# Tuning a minibinder against a bacterial Smr domain-containing protein

A phenylalanine sits on a loop of this bacterial Smr domain-containing protein, beside a nonpolar patch and a helix rich in acidic residues. Our 65-residue minibinder is modelled across that surface and the target's N-terminal stretch.

Target sequence: MEPIELPIDGVLDLHTFHPKDVPDLLTDYFTECVRRNIFSVRIIHGKGKGILKKKVRGCLKRSDLVISFREAPGDAGGWGATLVELRCPG

Starting binder: QLFEFRDGPVTLNELFERLFEKYGVENSPKVQQIAGLAALKAERKGMTLDEAVDYAYARIKRANQ

Computed backbone of the complex, before any changes:
């Protein structure tokens, strides 16, 4: 038996996704993280041209699920990743 | 992983079987993540399995551009 599990571990690598899908992906991922009691999330968007980073941070500013976000420390991706703290319901 | 679609429960394995059957999508870790997140959204929006398969494929196709 080889069941496939969706890995929800608090790290989401957006590097390979199409930018059009990013707002929905973030909402879906954060919703599932909160459901699983995961409130510290690292979003990997890459260092390149900054287009994806800007889009991600725009989404974070608008999200009701997000308490705060900041640049990741160097050992967690640096400015190629953003650390996000999610609102605990209740 | 189980998804509660409008027309009944579906495993992630079954979703991949349908993606392969309909679109020839190869099972890979990247595709699994894309399809899984798409299926979570489809579940929350009350889609059927067939709708979820089409929705997931659209994301997969865009990711491969």
């Amino acid at each position: 038996m080889e069941p496939i599990e969706l890995p929800i571990d608090g790290v989401l690598d957006l590097h390979t996704f199409h930018p059009k899908d990013v707002p929905d992906l973030l909402t879906d991922y954060f919703t599932e993280c909160v459901r699983r009691n995961i409130f510290s999330v690292r979003i990997i968007h890459g260092k390149g041209k900054g287009i994806l980073k800007k889009k991600v941070r725009g989404c974070l500013k608008r999200s009701d699920l997000v308490i705060s976000f900041r640049e990741a420390p160097g050992d967690a991706g640096g400015w190629g990743a953003t650390l996000v703290e999610l609102r605990c319901p209740g | 992983q189980l998804f509660e679609f409008r027309d009944g429960p579906v495993t992630l394995n079954e979703l991949f079987e349908r993606l392969f059957e309909k679109y020839g999508v190869e099972n890979s870790p990247k595709v699994q993540q894309i399809a899984g997140l798409a299926a979570l959204k489809a579940e929350r929006k009350g889609m059927t399995l067939d709708e979820a398969v089409d929705y997931a494929y659209a994301r997969i196709k865009r990711a491969n551009q």

All structures and binding outcomes here are computed, not measured. Each mutant is compared with the reference, the best design so far, which begins as the starting binder. Swaps are always in the binder.

## N13W + K41D

N13, in the binder's first helix, hydrogen-bonds to the backbone of target E2 and I4. K41, in the second, forms a salt bridge with target D24. Predicted affinity falls sharply, and no reliable pose emerges. Aspartate may be repelled by the acidic helix, though tryptophan could contribute too.

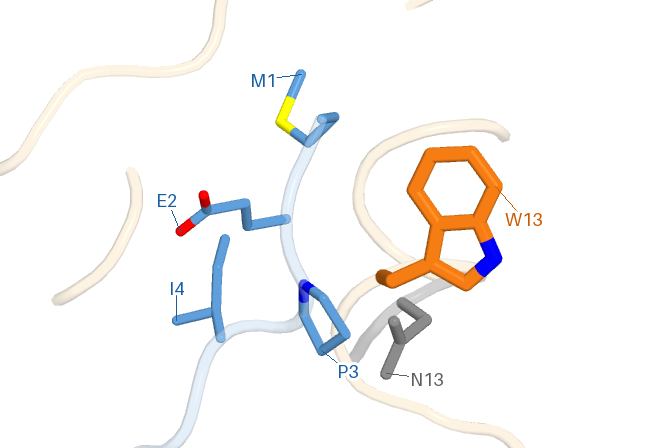
N13W near target M1, E2, P3 and I4, with the old side chain gray, the new one orange and target residues blue. In every panel, a dashed line is a polar contact in that particular model; the text follows the consensus of the predictions, so the two can differ.

## Q1D + L37R

Q1, at the binder's tip, hydrogen-bonds to target I4, E5 and R36, while second-helix L37 rests against target L25 and Y29. Predicted binding is greatly reduced. The placement becomes uncertain, plausibly because arginine brings charge into a nonpolar patch.

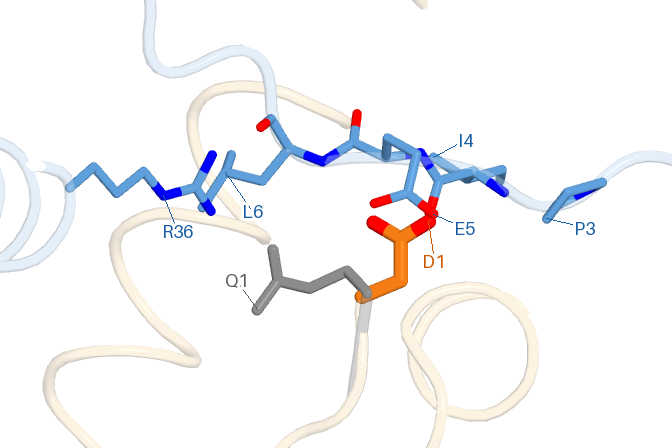
Q1D overlaid on the reference pose, near target I4, E5 and R36.

## N13I + Q33M

N13 bonds to the target backbone, and second-helix Q33 touches target F17, the loop phenylalanine. Predicted binding is essentially unchanged, so the reference stays. Isoleucine keeps contact with target I4 and methionine meets target P7, suggesting that N13's hydrogen bonds are dispensable here.

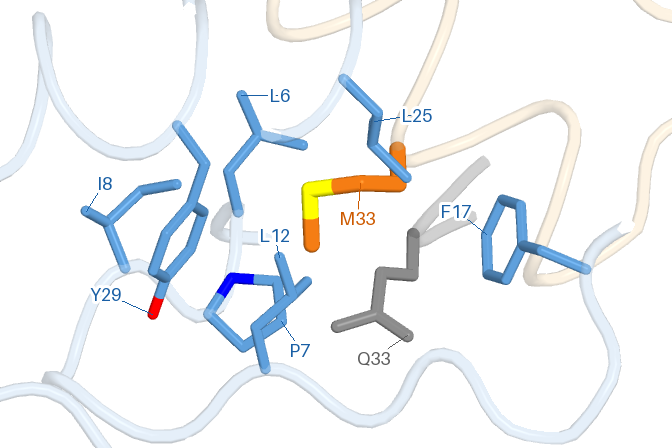
Q33M among target L6, P7, L12 and F17.

## N13E + R62M

N13 lies along target E2 to I4. Third-helix R62 pairs with target D21, close to the like charge of target K20. Predicted affinity decreases, with no dependable pose. Losing the salt bridge may cost more than easing the repulsion gains.

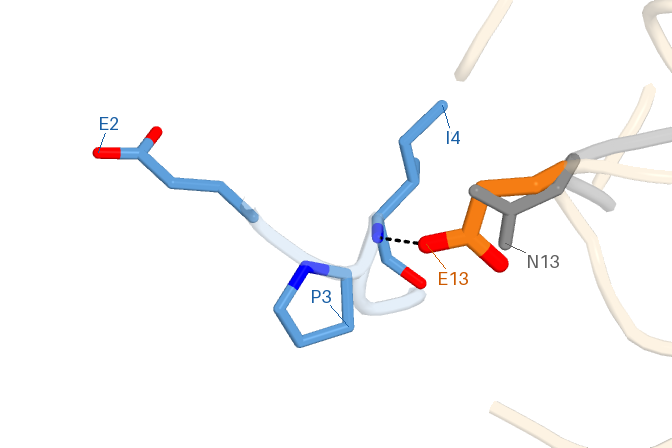
N13E beside target E2, P3 and I4.

## N27V + K30R

Loop residue N27 grazes target I4, and second-helix K30 leans on target T16. The pair is predicted to weaken binding. Arginine preserves the charge and valine removes a polar loop side chain, but without a settled pose the cause is unclear.

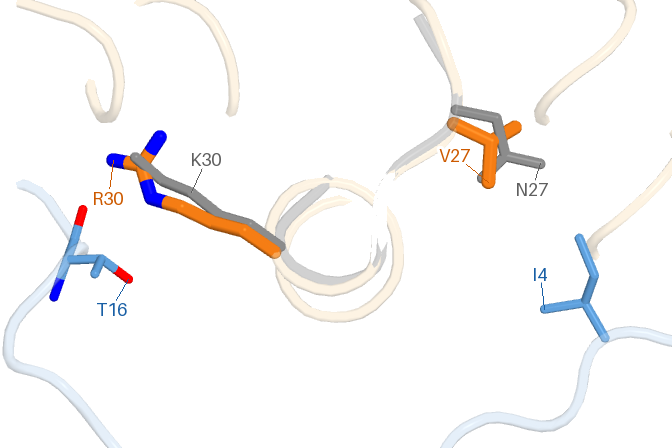
N27V + K30R overlaid on the reference pose, with target I4 and T16.

## F16M + G36I

First-helix F16 contacts target I4, while second-helix G36 only brushes target L6. Predicted binding is reduced, and the model cannot place the binder reliably. A branched side chain may not fit where glycine allows a close approach.

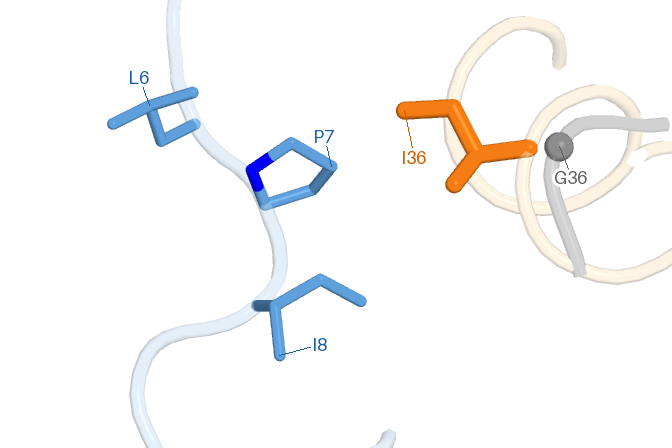
G36I beside target L6, P7 and I8.

## L37I + L40F

L37 meets target L25 and Y29, and L40, a turn along, meets target L6 and E32. Predicted affinity falls, leaving the pose in doubt. Both positions stay hydrophobic, so shape is the likelier problem.

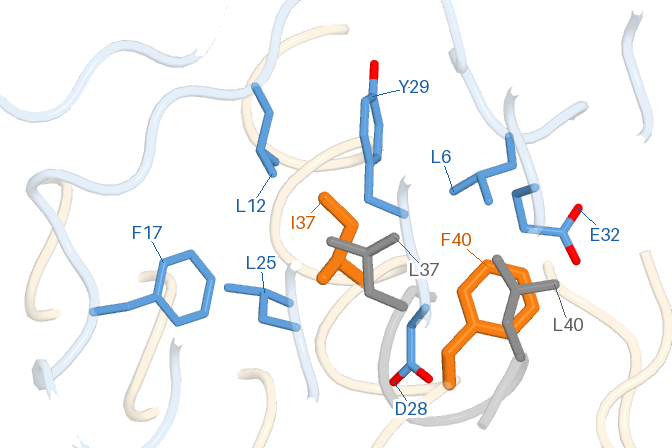
L37I + L40F facing target L6, L25, Y29 and E32.

## N13D + K41H

N13 hydrogen-bonds to the target's N-terminal backbone, and K41 pairs with target D24. This combination is predicted to be damaging. It removes an amide donor and a full positive charge, but there are no trustworthy contacts to show whether either loss matters.

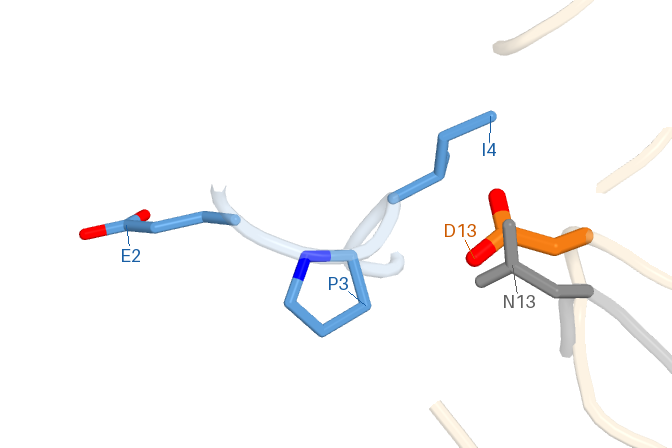
N13D next to target E2, P3 and I4.

## Q1R + L40H

Q1 hydrogen-bonds to target R36, and both Q1 and L40 touch target L6. Predicted affinity decreases and the pose is unresolved. Arginine might repel target R36, while histidine is probably a poorer partner for the target's leucine.

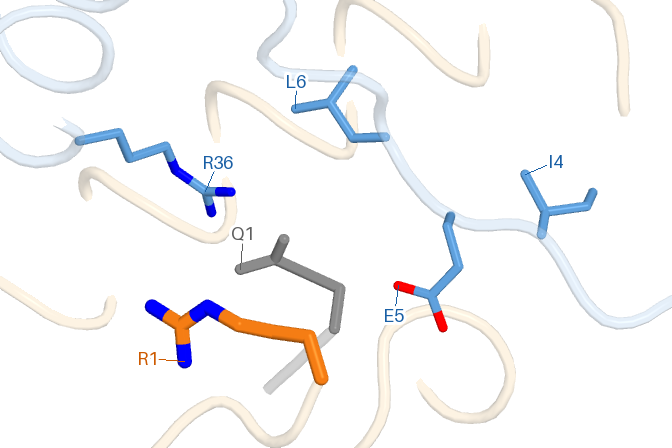
Q1R near target I4, E5, L6 and R36.

## N13F + K30R

N13 sits against target P3 and I4, and K30 against target T16. Predicted binding is reduced, without a convincing pose. K30R has now appeared in two setbacks, although the bulky ring at 13 could also explain this one.

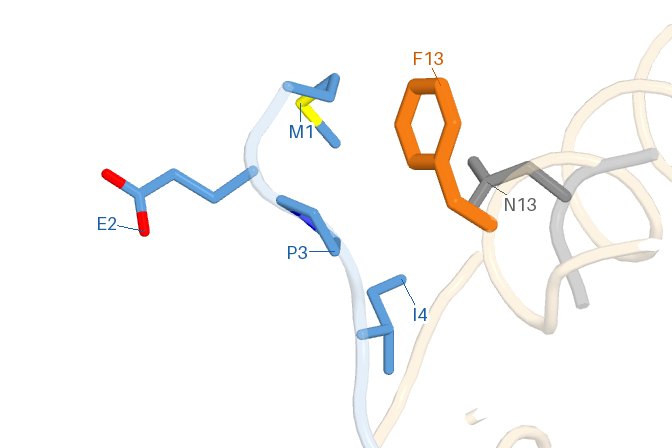
N13F alongside target M1 through I4.

## K30I + R62H

K30 contacts target T16, while R62 touches target H18 and pairs with D21. These swaps are predicted to weaken binding. No clear pose results, but histidine, shorter and mostly neutral, seems unlikely to preserve the salt bridge.

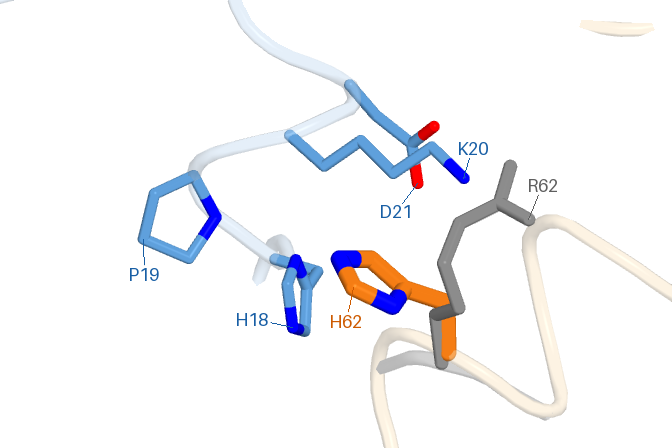
R62H overlaid on the reference pose, near target H18, K20 and D21.

## N13Y + G36V

N13 bonds to target E2 and I4, and G36 just reaches target L6. Predicted affinity drops, and the binder's position is uncertain. Both swaps add bulk facing the target's N-terminal stretch, which may crowd it.

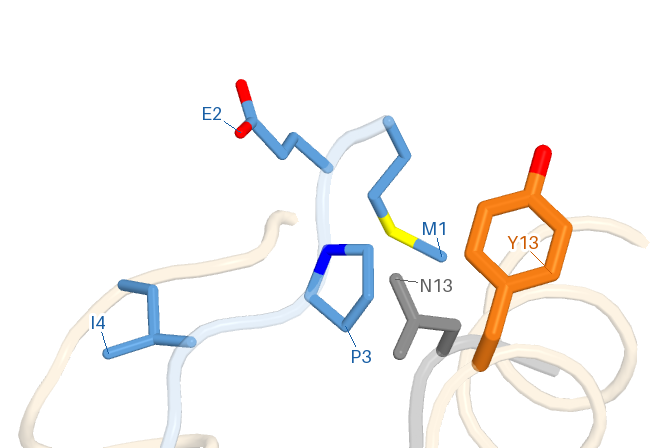
N13Y with target M1, E2, P3 and I4.

## Q1M + I34F

Q1 hydrogen-bonds to target R36, and second-helix I34 rests on target F17. The mutant is predicted to be damaging and finds no reliable pose. Methionine lacks glutamine's amide, and a ring at 34 may be too large.

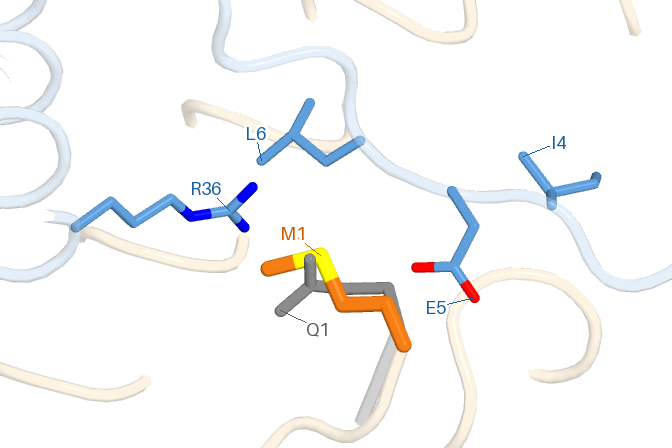
Q1M overlaid on the reference pose, beside target I4, L6 and R36.

## Q33K + K41H

Q33 touches target F17, and K41 bridges to target D24. The pair is predicted to be tolerated, with no real gain, so the reference stays.

The pose shifts. K33 forms a salt bridge with target D9 and bonds to the backbone of target V11, while H41 meets target D21 and L25. Binder K30 and I34 lose their contacts with target T16 and F17, perhaps cancelling the gains.

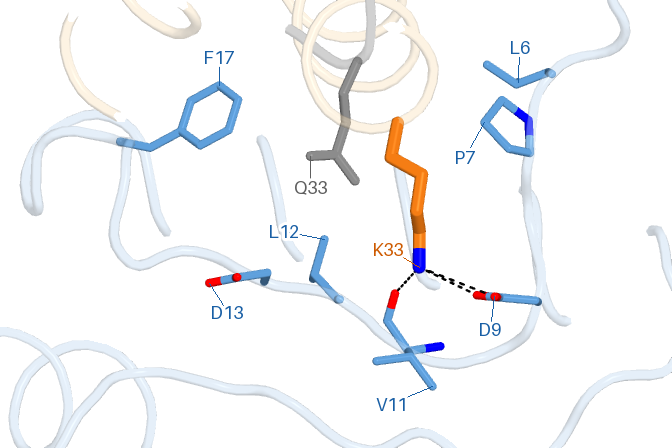
Q33K among target P7, D9, V11 and F17.

## L37F + K41H

L37 lies against target L25 and Y29, while K41 pairs with target D24 and touches D28. Predicted affinity rises sharply, and this mutant becomes the reference.

F37 keeps leucine's partners and also reaches target L6, I8, L12 and F17. H41 contacts target D24 and hydrogen-bonds to D28, and binder Q33 gains a hydrogen bond to target T16. The broad ring probably fills a hydrophobic hollow that leucine only partly occupies. K41H brings no gain in its other pairings, which points toward L37F, but neither swap is tested alone.

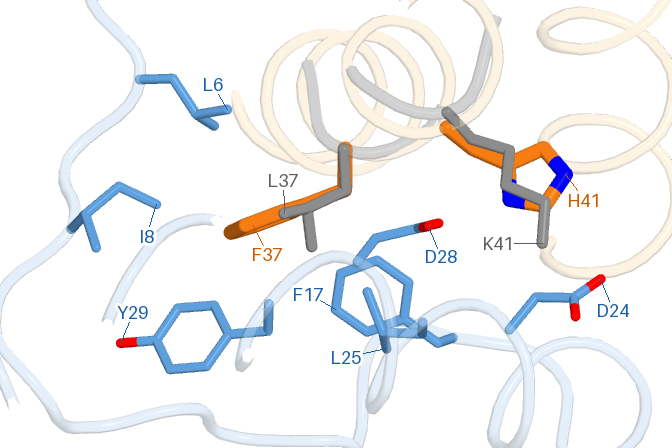
L37F + K41H with target L6, I8, F17, D24, L25, D28 and Y29.

## Q32L + R59G

In the new reference, second-helix Q32 touches target I4, and third-helix R59 touches target D21 and pairs with D28. Predicted binding is greatly reduced, with no dependable pose. Glycine removes a charge facing the acidic surface and may also loosen the binder's helix.

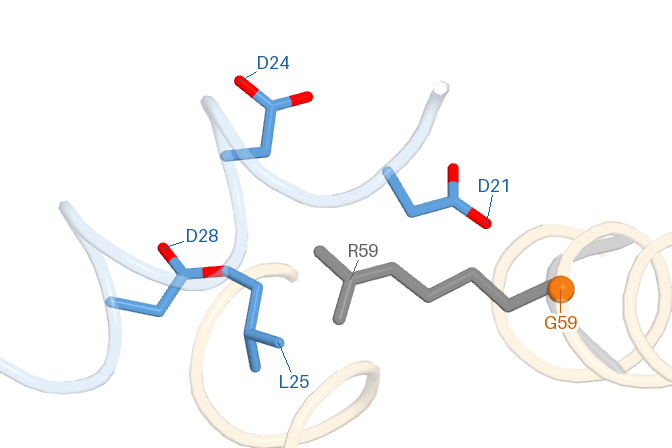
R59G overlaid on the reference pose, near target D21, D24 and D28.

## N13D + F16Y

N13 bonds to the backbone of target E2 and I4, and F16 also contacts that isoleucine. Predicted binding is about the same, and neither swap is kept. Both new residues only skim target I4. With F37 and H41 in place, these first-helix contacts appear expendable.

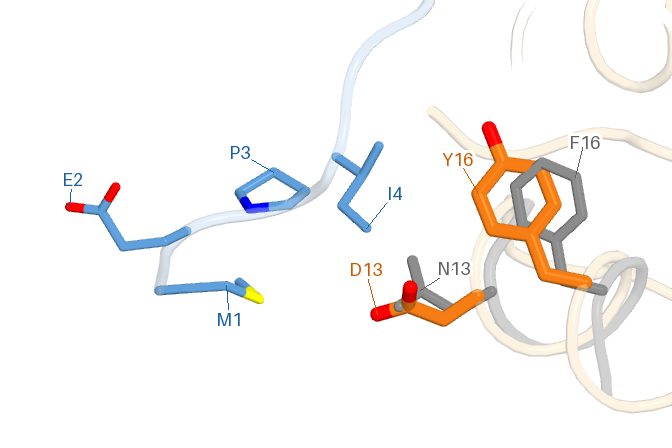
N13D + F16Y beside target M1 through I4.

## F20I + Y55D

First-helix F20 has no consistent target contact, and third-helix Y55 only grazes target D24. Predicted binding is improved, so both swaps join the reference.

I20 just brushes target M1, and D55 makes no lasting contact. Elsewhere, binder F16 gains target M1, F37 loses target I8, and Q1 bonds to the backbone of target L6. These small shifts do not explain the gain, which might come from how the binder's own helices settle.

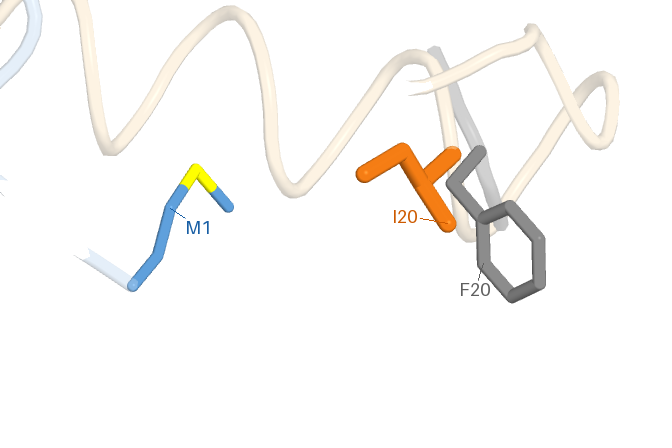
F20I near target M1.

## L40W + R59E

L40 sits against target L6 and E32, and R59 now forms salt bridges with target D21 and D24. Predicted affinity falls steeply, and the pose becomes unreliable. Glutamate probably repels those aspartates, while tryptophan may overfill leucine's space.

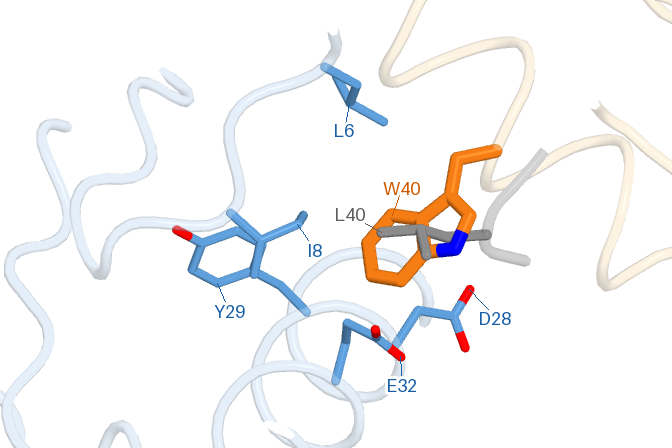
L40W among target L6, I8, D28, Y29 and E32.

## The final design: F20I + L37F + K41H + Y55D

The best design carries these four swaps, and its predicted binding is greatly improved over the start, with a confidently modelled interface.

Final binder: QLFEFRDGPVTLNELFERLIEKYGVENSPKVQQIAGFAALHAERKGMTLDEAVDDAYARIKRANQ

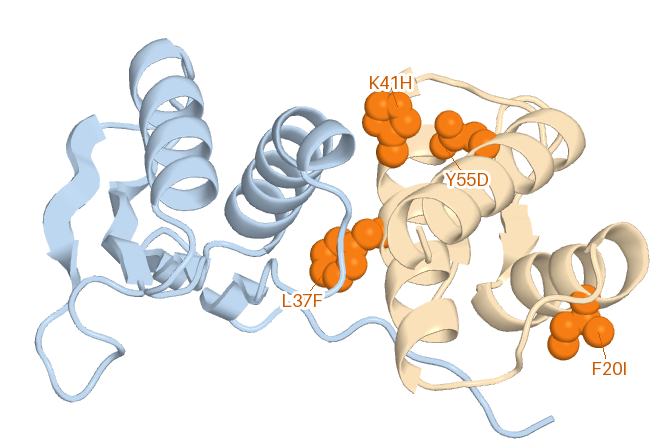
The final complex, with the target pale blue, the binder pale orange and the swapped side chains as orange spheres.

## What this target wants

The predictions favor a hydrophobic center on the binder's second helix: phenylalanine at 37 against target L6, L12, F17, L25 and Y29, flanked by binder I34 and L40. Toward the target's acidic helix, they favor hydrogen-bond donors and positive charge. Binder H41 and R44 engage target D28, R59 pairs with target D21 and D24, and R62 with target D21. The first helix covers target I4, though its hydrogen bonds from position 13 can sometimes be spared. At the margins, binder I20 and D55 are favored together.

The predictions argue against charge at 37, acids at 41 or 59, losing arginine at 59 or 62, and extra bulk at 34, 36 or 40. Mutants with aromatics at 13, or replacing Q1 or K30, also fare worse. Every swap comes with a partner, so these warnings are inferences from pairs.